# Editing a minibinder against spider mite tramtrack

The target is protein tramtrack, beta isoform X1, from Tetranychidae.

Target sequence: MSSAQAFCLRRNNHSSDMSEHFERMFKEESLVDVTLSCKDGSIRAHKMVLSACSSYFKNIFSKFINPYQYPVVIMKDVPFADLRAIVEFIYRGEVFVPQEQLASVLKSAESLKVKGLSDVNVNKSQLIPRQQQHISGEHSAGQLGANVPLQHISSGVHGQAEFAATQPHNFLLTKQG

Starting minibinder: SIFSKFNDEELKWFPENLKKIAKKLKKDIGLGKGNIVVFFVIDDDDDDDDDDDLELKNLDKIIKKVLEEVFKKSPQ

Structure prediction before any mutation:
């Protein structure tokens, strides 16, 4: 009689709802704390979301302890179209790209160590044409993660750019102009 | 290398883009001088060039000049 009753308070669709909220905050630029810049455009985003989905971003953002610094990440070798596709993938878990852009997007995702995309460069047979990716999954609003397109569940294995002790390899740091 | 050198085209667009971004951050968030940190993402297609020190100094000068211009307070 002493076993305390415990009650499970559960939110249905928690993961999908959180994803929708993060995507809405991205589109509204609410609480954004980083700017990603290419030649032809820039995107404001959230360090936490980028870091959860890219070990490259996790590495550079976790090295800054000062919460009042605002990072601007310059991507000289990443086309803006690729950045847009990669950020959409990060926030939504999927993105549709034209066939002619696919190799470029995958190369750019590899440079940014984007989980779920960098592994695809090694194994192109895992790519799914758009029509096959839409097997009723987009109508499963009540099912968390039930709509899983081709992907490997293993955590992404990423070759990080090496940081030389004498010279930064992937970034230049400055505090003030 | 991890550090490909900035070519002439990149040295034209990079300072202009940084200036636009910094002006917008100043307006939208009210950042003080010295709060912006600039990172470069560099493709991993190539190795190791000892000329990187001069390139980094040039980029640092450009960044400092742009940020000083954007965050310059009213002169006294």
């Amino acid at each position: 009689m002493s076993s305390a009753q415990a009650f499970c308070l559960r939110r249905n669709n928690h993961s999908s709802d959180m994803s929708e909220h993060f995507e809405r905050m991205f589109k509204e630029e609410s609480l954004v704390d980083v700017t990603l810049s290419c030649k032809d455009g820039s995107i404001r985003a959230h360090k936490m979301v980028l870091s959860a989905c890219s070990s490259y971003f996790k590495n550079i953002f976790s090295k800054f302890i000062n919460p009042y610094q605002y990072p601007v990440v310059i991507m000289k070798d990443v086309p803006f179209a690729d950045l847009r596709a990669i950020v959409e993938f990060i926030y939504r878990g999927e993105v549709f790209v034209p066939q002619e852009q696919l190799a470029s997007v995958l190369k750019s995702a590899e440079s940014l160590k984007v989980k779920g995309l960098s592994d695809v460069n090694v194994n192109k047979s895992q790519l799914i044409p758009r029509q096959q990716q839409h097997i009723s999954g987009e109508h499963s609003a009540g099912q968390l993660g039930a709509n899983v397109p081709l992907q490997h569940i293993s955590s992404g294995v990423h070759g990080q750019a090496e940081f030389a002790a004498t010279q930064p390899h992937n970034f230049l740091l400055t505090k003030q102009g | 290398s991890i550090f490909s050198k900035f070519n002439d085209e990149e040295l034209k667009w990079f300072p202009e883009n940084l200036k636009k971004i910094a002006k917008k951050l100043k307006k939208d968030i009210g950042l003080g001088k010295g709060n912006i940190v600039v990172f470069f993402v560099i493709d991993d297609d190539d190795d190791d060039d000892d000329d990187d020190d001069l390139e980094l100094k040039n980029l640092d000068k450009i960044i400092k000049k742009v940020l000083e211009e954007v965050f310059k307070k009213s002169p006294q």

All structures and outcomes here come from computational prediction, and none was measured in an assay.

## 1. Ile42 to Trp

Changing the binder's Ile42 to Trp was predicted to be strongly deleterious. Ile42, in the loop after the binder's strand, had only grazed target Asp77, and the variant could not be placed reliably on the target. The bulky indole may have been hard to accommodate, though so slight a contact explains little.

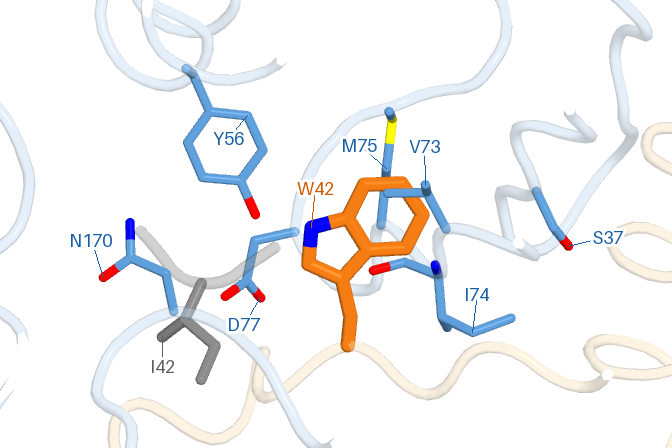
Ile42 to Trp on the earlier design's pose, with the old side chain gray, the new one orange and target residues, including Ile74, Met75 and Asp77, blue. Only one of the repeated predictions is pictured each time, with dashes for its possible hydrogen bonds; the text counts only contacts that most of the models share.

## 2. Trp13 to Val

With Trp13 changed to Val, predicted affinity fell sharply. From the binder's first helix, Trp13 had rested against target Cys38, Lys39, Ile74 and Lys76. No dependable complex emerged with valine, which is probably too short to cover this patch of nonpolar groups and lysine stems.

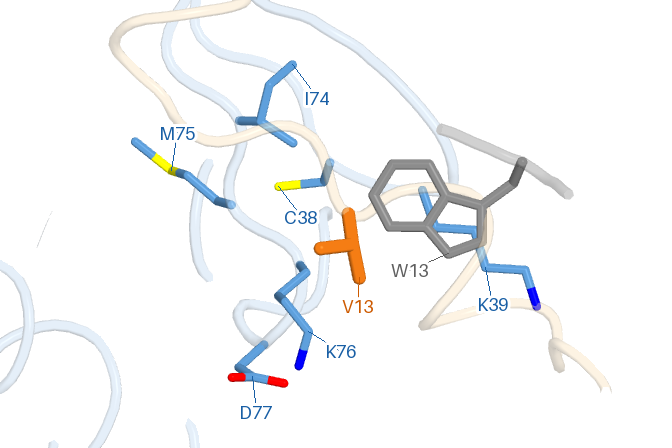
Trp13 to Val on the earlier design's pose, near target Cys38, Lys39, Ile74 and Lys76.

## 3. Phe6 to Tyr

The edit Phe6 to Tyr scored far below the running best. Phe6, in the binder's N-terminal loop, had lain against target Lys76, and the variant's placement was uncertain. Tyrosine adds only a hydroxyl, so the site may demand a close nonpolar fit.

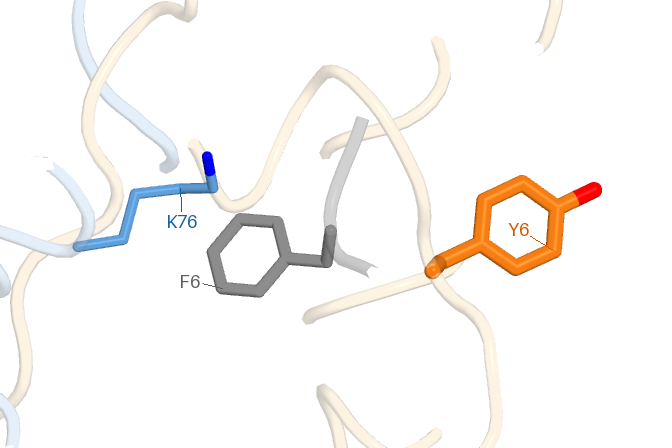
Phe6 to Tyr on the earlier design's pose, beside target Lys76.

## 4. Lys5 to Gln and Phe6 to Leu

Together, Lys5 to Gln and Phe6 to Leu were computed to be highly unfavorable. Binder Lys5 had brushed target Lys76, while Phe6 had leaned on it more fully. The variant had no trustworthy binding arrangement. Leucine lacks the ring's flat face, but either edit could have been responsible.

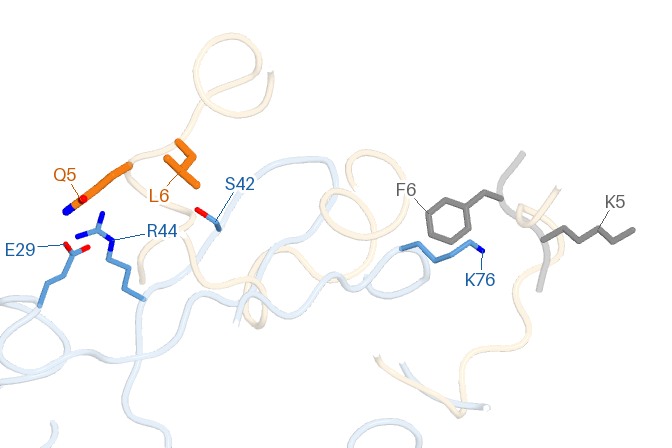
Lys5 to Gln and Phe6 to Leu on the earlier design's pose, with target Glu29, Ser42, Arg44 and Lys76.

## 5. Trp13 to Val and Lys33 to Arg

Pairing Trp13 to Val with Lys33 to Arg lowered predicted affinity steeply. Lys33, in the loop before the binder's strand, had made no lasting target contact, and the complex was again uncertain. Valine alone had done as badly, so removing the tryptophan from target Cys38, Lys39, Ile74 and Lys76 was probably enough.

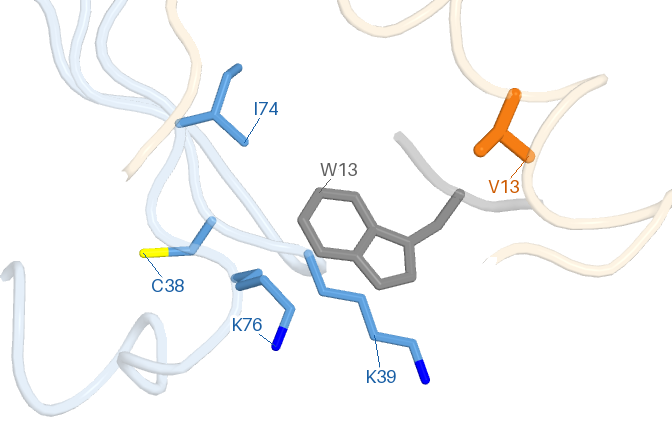
Trp13 to Val on the earlier design's pose, among target Cys38, Lys39, Ile74 and Lys76.

## 6. Lys24 to Ala and Glu68 to Gly

The variant with Lys24 to Ala and Glu68 to Gly scored far below the running best. Lys24, on the binder's first helix, had touched target Arg44, whereas Glu68, on the second, had no persistent partner. The variant could not be docked convincingly. Alanine gives up the long lysine stem and glycine tends to weaken helices, so either might have contributed.

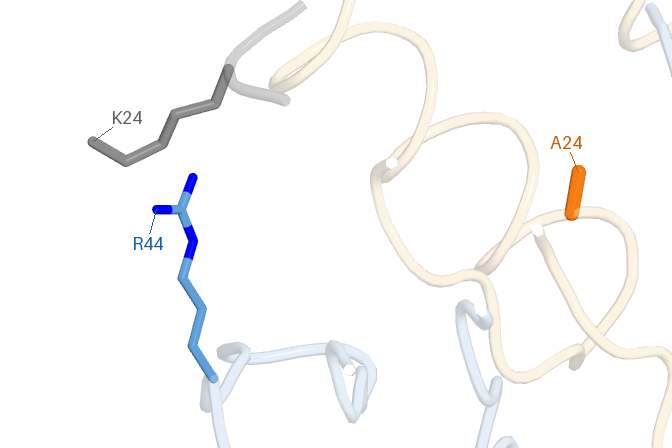
Lys24 to Ala on the earlier design's pose, beside target Arg44.

## 7. Phe6 to Val and Leu31 to Ile

Combining Phe6 to Val with Leu31 to Ile was predicted to be severely deleterious. These binder loop residues had contacted target Lys76 and Tyr70, respectively, and no reliable complex was found after the edits. Both replacements branch close to the backbone, which may have spoiled the fit at either site.

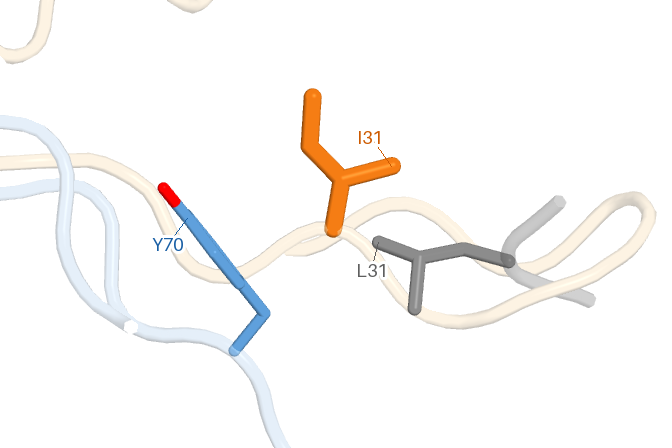
Leu31 to Ile on the earlier design's pose, beside target Tyr70.

## 8. Ile2 to Trp and Phe3 to Lys

For Ile2 to Trp with Phe3 to Lys, predicted affinity dropped a long way. At the binder's N-terminus, Ile2 had no regular target contact and Phe3 only skimmed target Phe171. The variant's position was unresolved, and these sparse contacts do not explain the loss.

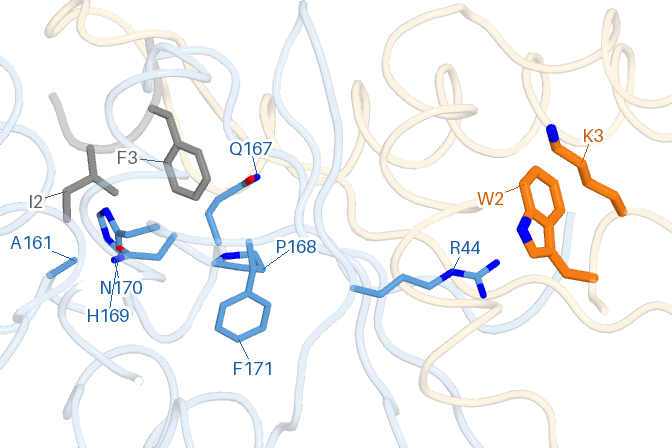
Ile2 to Trp and Phe3 to Lys on the earlier design's pose, with target residues including His169, Asn170 and Phe171.

## 9. Glu10 to Asp and Asp43 to Asn

Glu10 to Asp together with Asp43 to Asn was predicted to be beneficial, and this variant became the running best. On the binder's first helix, Glu10 had formed a salt bridge with target Lys76 but sat near the like charge of target Asp77. The shorter Asp10 kept the bridge without that close approach, plausibly easing repulsion.

In the loop after the binder's strand, Asn43 gave up Asp43's contact with target Asp77, salt bridge to Lys107 and hydrogen bond to Ser111. The binder repositioned, bringing its Phe3 against target Asp77 and Val78 and forming a backbone hydrogen bond between its Ser4 and target Asp77. Both edits moved acid away from target Asp77, but neither was tested alone.

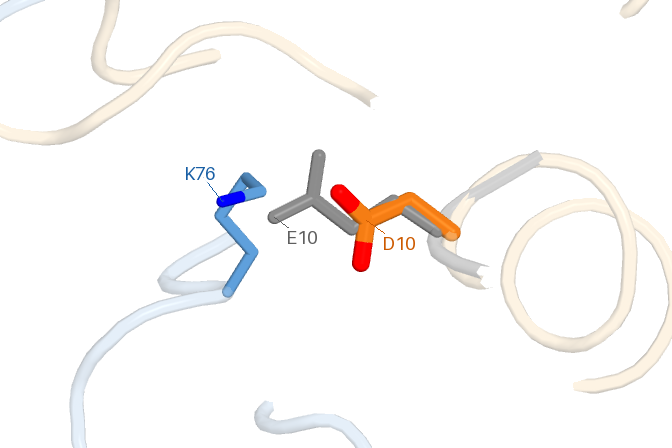
Glu10 to Asp beside target Lys76, with the earlier binder laid onto the variant's pose.

## 10. Ile29 to Pro and Leu59 to Val

The pair Ile29 to Pro and Leu59 to Val was computed to be unfavorable. At the end of the binder's first helix, proline lost isoleucine's contact with target Tyr70 and may have distorted the backbone. Binder position 59, in the second helix, had no consistent target contact with either side chain. The binder moved and its Ile21 reached target Ser42, apparently without compensating.

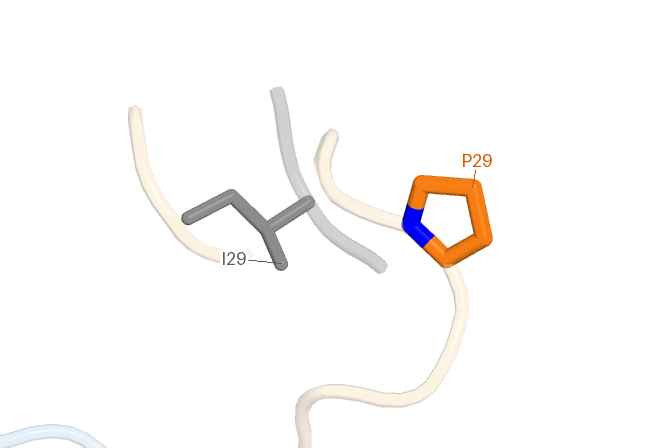
Ile29 to Pro, with the earlier binder laid onto the variant's pose and no target residue close enough to draw.

## 11. Leu25 to Phe and Phe39 to Arg

Leu25 to Phe plus Phe39 to Arg scored far below the running best. On the binder's strand, Phe39 had nestled among target Ile60, Phe64, Pro71 and Val73. Arginine preserved the backbone bonds to target Val72 and Ile74, but within that nonpolar cluster it touched only Phe64.

Phe25, on the first helix, still met target Tyr70. However, binder Ile29 and Leu31 lost that ring as the complex rearranged, while binder Lys24 gained a salt bridge to target Glu29. Crowding at position 25 and a poorly suited positive charge at 39 are both possible causes.

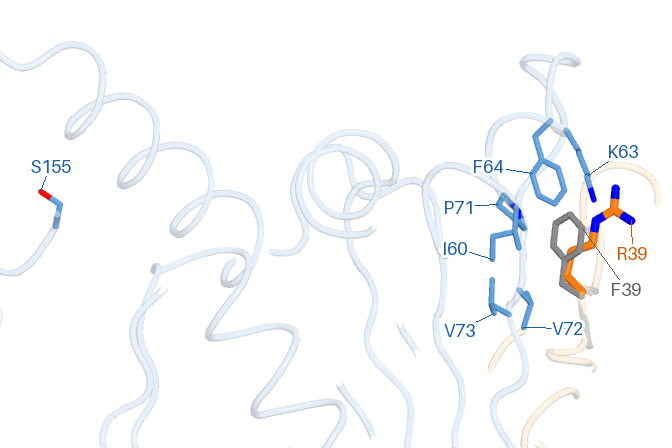
Phe39 to Arg, with target residues including Ile60, Phe64, Pro71 and Val73.

## 12. Leu25 to Glu

Predicted affinity fell heavily with Leu25 to Glu. The binder's leucine had sat against target Tyr70, and the variant yielded no credible complex. A carboxylate is costly to shield from water, which probably made it a poor substitute at this nonpolar contact.

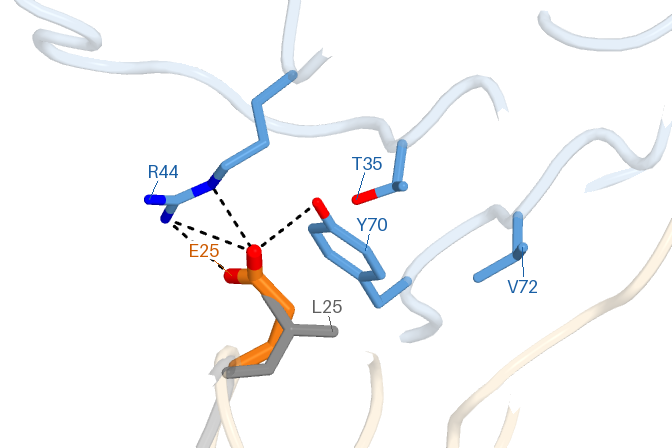
Leu25 to Glu, near target Thr35, Arg44, Tyr70 and Val72.

## 13. Lys5 to Glu and Asp44 to Gln

The combination of Lys5 to Glu and Asp44 to Gln was computed to be very unfavorable. Of these binder loop residues, Lys5 had only marginal contact with target Lys76, and Asp44 had no stable partner. The variant could not be positioned with confidence. An acid near a lysine might have seemed attractive, and the contacts leave the result unexplained.

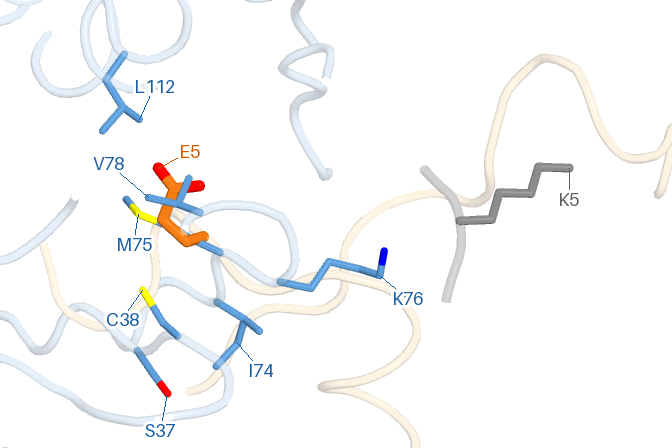
Lys5 to Glu on the earlier design's pose, with target residues including Met75, Lys76 and Val78.

## 14. Phe39 to Leu

Phe39 to Leu was predicted to be neutral and was not carried forward. The binder's leucine kept target Val73 and the backbone bonds to Val72 and Ile74, exchanging Ile60, Phe64 and Pro71 for Ile65. Binder Trp13 lost target Ile74 as the arrangement changed. An aromatic ring thus seemed dispensable at position 39, perhaps because the backbone pairing did much of the work.

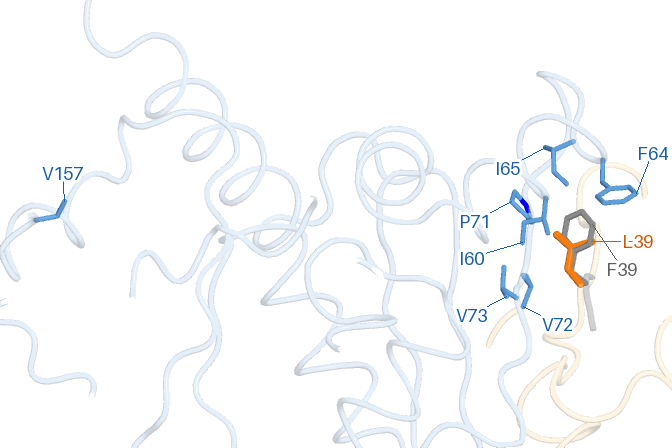
Phe39 to Leu, with target residues including Ile60, Phe64, Ile65 and Val73.

## 15. Phe40 to Leu

With Phe40 to Leu, predicted affinity rose, giving a new running best. This binder strand residue kept its contact with target Ile74, added Phe171, and formed backbone hydrogen bonds with target Leu172 and Thr174. The smaller side chain may have let the target's C-terminal stretch settle alongside the strand.

The binder also resettled. Its Ile2 reached target Val78 and made a backbone hydrogen bond to Ser111, while its Phe3 traded target Asp77 for Gln176.

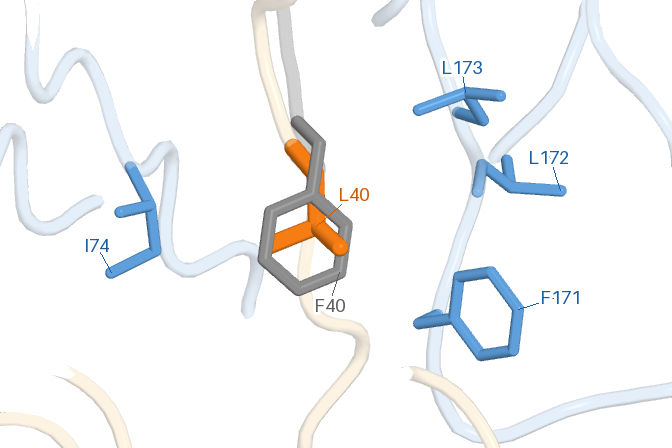
Phe40 to Leu near target Ile74, Phe171, Leu172 and Leu173, with the earlier binder laid onto the variant's pose.

## 16. Leu25 to Met and Asp45 to Glu

Making both Leu25 to Met and Asp45 to Glu was predicted to be deleterious. Binder Met25 retained target Tyr70 and also reached Val72, while loop residue Glu45 lost aspartate's faint contact with target Lys175. Methionine's flexibility may have carried a cost, but the contacts do not clearly account for the decline.

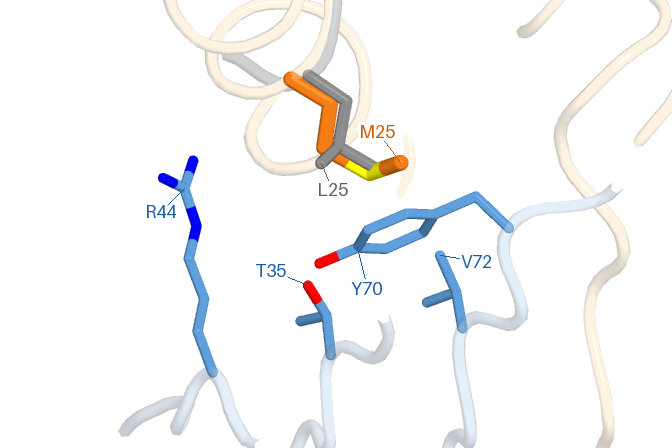
Leu25 to Met, near target Thr35, Arg44, Tyr70 and Val72.

## 17. Ile29 to Phe and Asn35 to Gln

The variant carrying Ile29 to Phe and Asn35 to Gln scored above the running best and replaced it. Binder Phe29 kept target Tyr70 and extended to Arg44, whose positive charge can interact well with an aromatic face. Just before the binder's strand, Gln35 preserved asparagine's hydrogen bonds to the backbone of target Tyr68 and Tyr70. The added ring contact is a plausible explanation, although the edits were not separated.

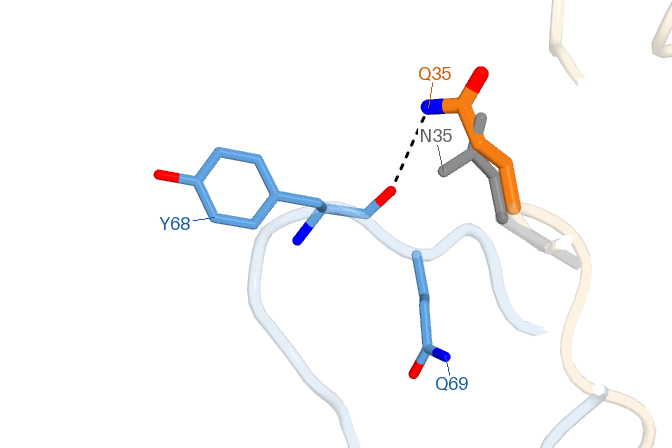
Asn35 to Gln, beside target Tyr68 and Gln69.

## 18. Val37 to Gly and Phe39 to Glu

Val37 to Gly with Phe39 to Glu left predicted affinity about unchanged, so the running best stood. Both binder strand positions kept their backbone pairing with the target. Glycine shed valine's contacts with target Gln69, Pro71 and Leu172. Glutamate retained target Ile60 and Phe64, lost Ile65, Pro71, Val73 and Leu172, and formed a salt bridge with Lys63.

As the binder shifted, its Gln35 and Leu40 lost their hydrogen bonds to target Tyr68 and Leu172, respectively. The new salt bridge may have offset these losses, and target Lys63 might also explain why the arginine variant at position 39 fared worse.

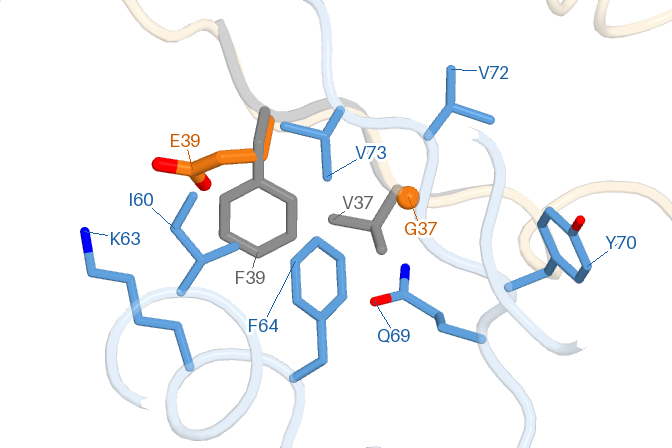
Val37 to Gly and Phe39 to Glu, with target residues including Ile60, Lys63, Phe64 and Tyr70.

## The final design

The best design came from variant 17 and carried Glu10 to Asp, Ile29 to Phe, Asn35 to Gln, Phe40 to Leu and Asp43 to Asn. It scored far above the starting design, with a confidently predicted interface.

Final sequence: SIFSKFNDEDLKWFPENLKKIAKKLKKDFGLGKGQIVVFLVINDDDDDDDDDDLELKNLDKIIKKVLEEVFKKSPQ

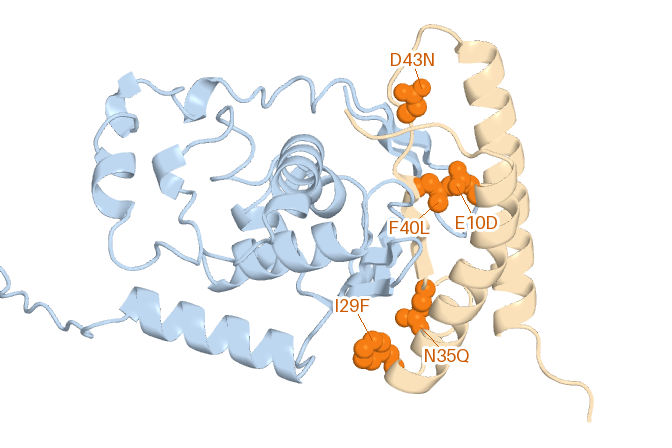
The final complex, with the target pale blue, the binder pale orange and side chains that differ from the start as orange spheres.

## What the predictions favor for this target

The predictions favored a binder strand, around positions 37 to 41, paired by its backbone with target Tyr70, Val72 and Ile74 on one edge and Leu172 and Thr174 on the other. Leucine suited binder position 40 better than phenylalanine. Position 39 was more forgiving, accepting Phe, Leu or, alongside Gly37, Glu, though the variant with Arg there fared badly.

Around target Lys76, they favored the binder's large Trp13, unmodified Phe6 and a short acid at position 10. The pair of edits that drew negative charge away from target Asp77 was also favorable. Around target Tyr70 and Arg44, the preferred design had nonpolar side chains: Leu25, Phe29 and Leu31.

The clearest edits to avoid, each predicted to be strongly deleterious alone, were Tyr at binder position 6, Val at 13, Glu at 25 and Trp at 42. Proline at 29 and changes to binder Ile2, Phe3 or Lys5 also warrant caution, although they were tested only in pairs.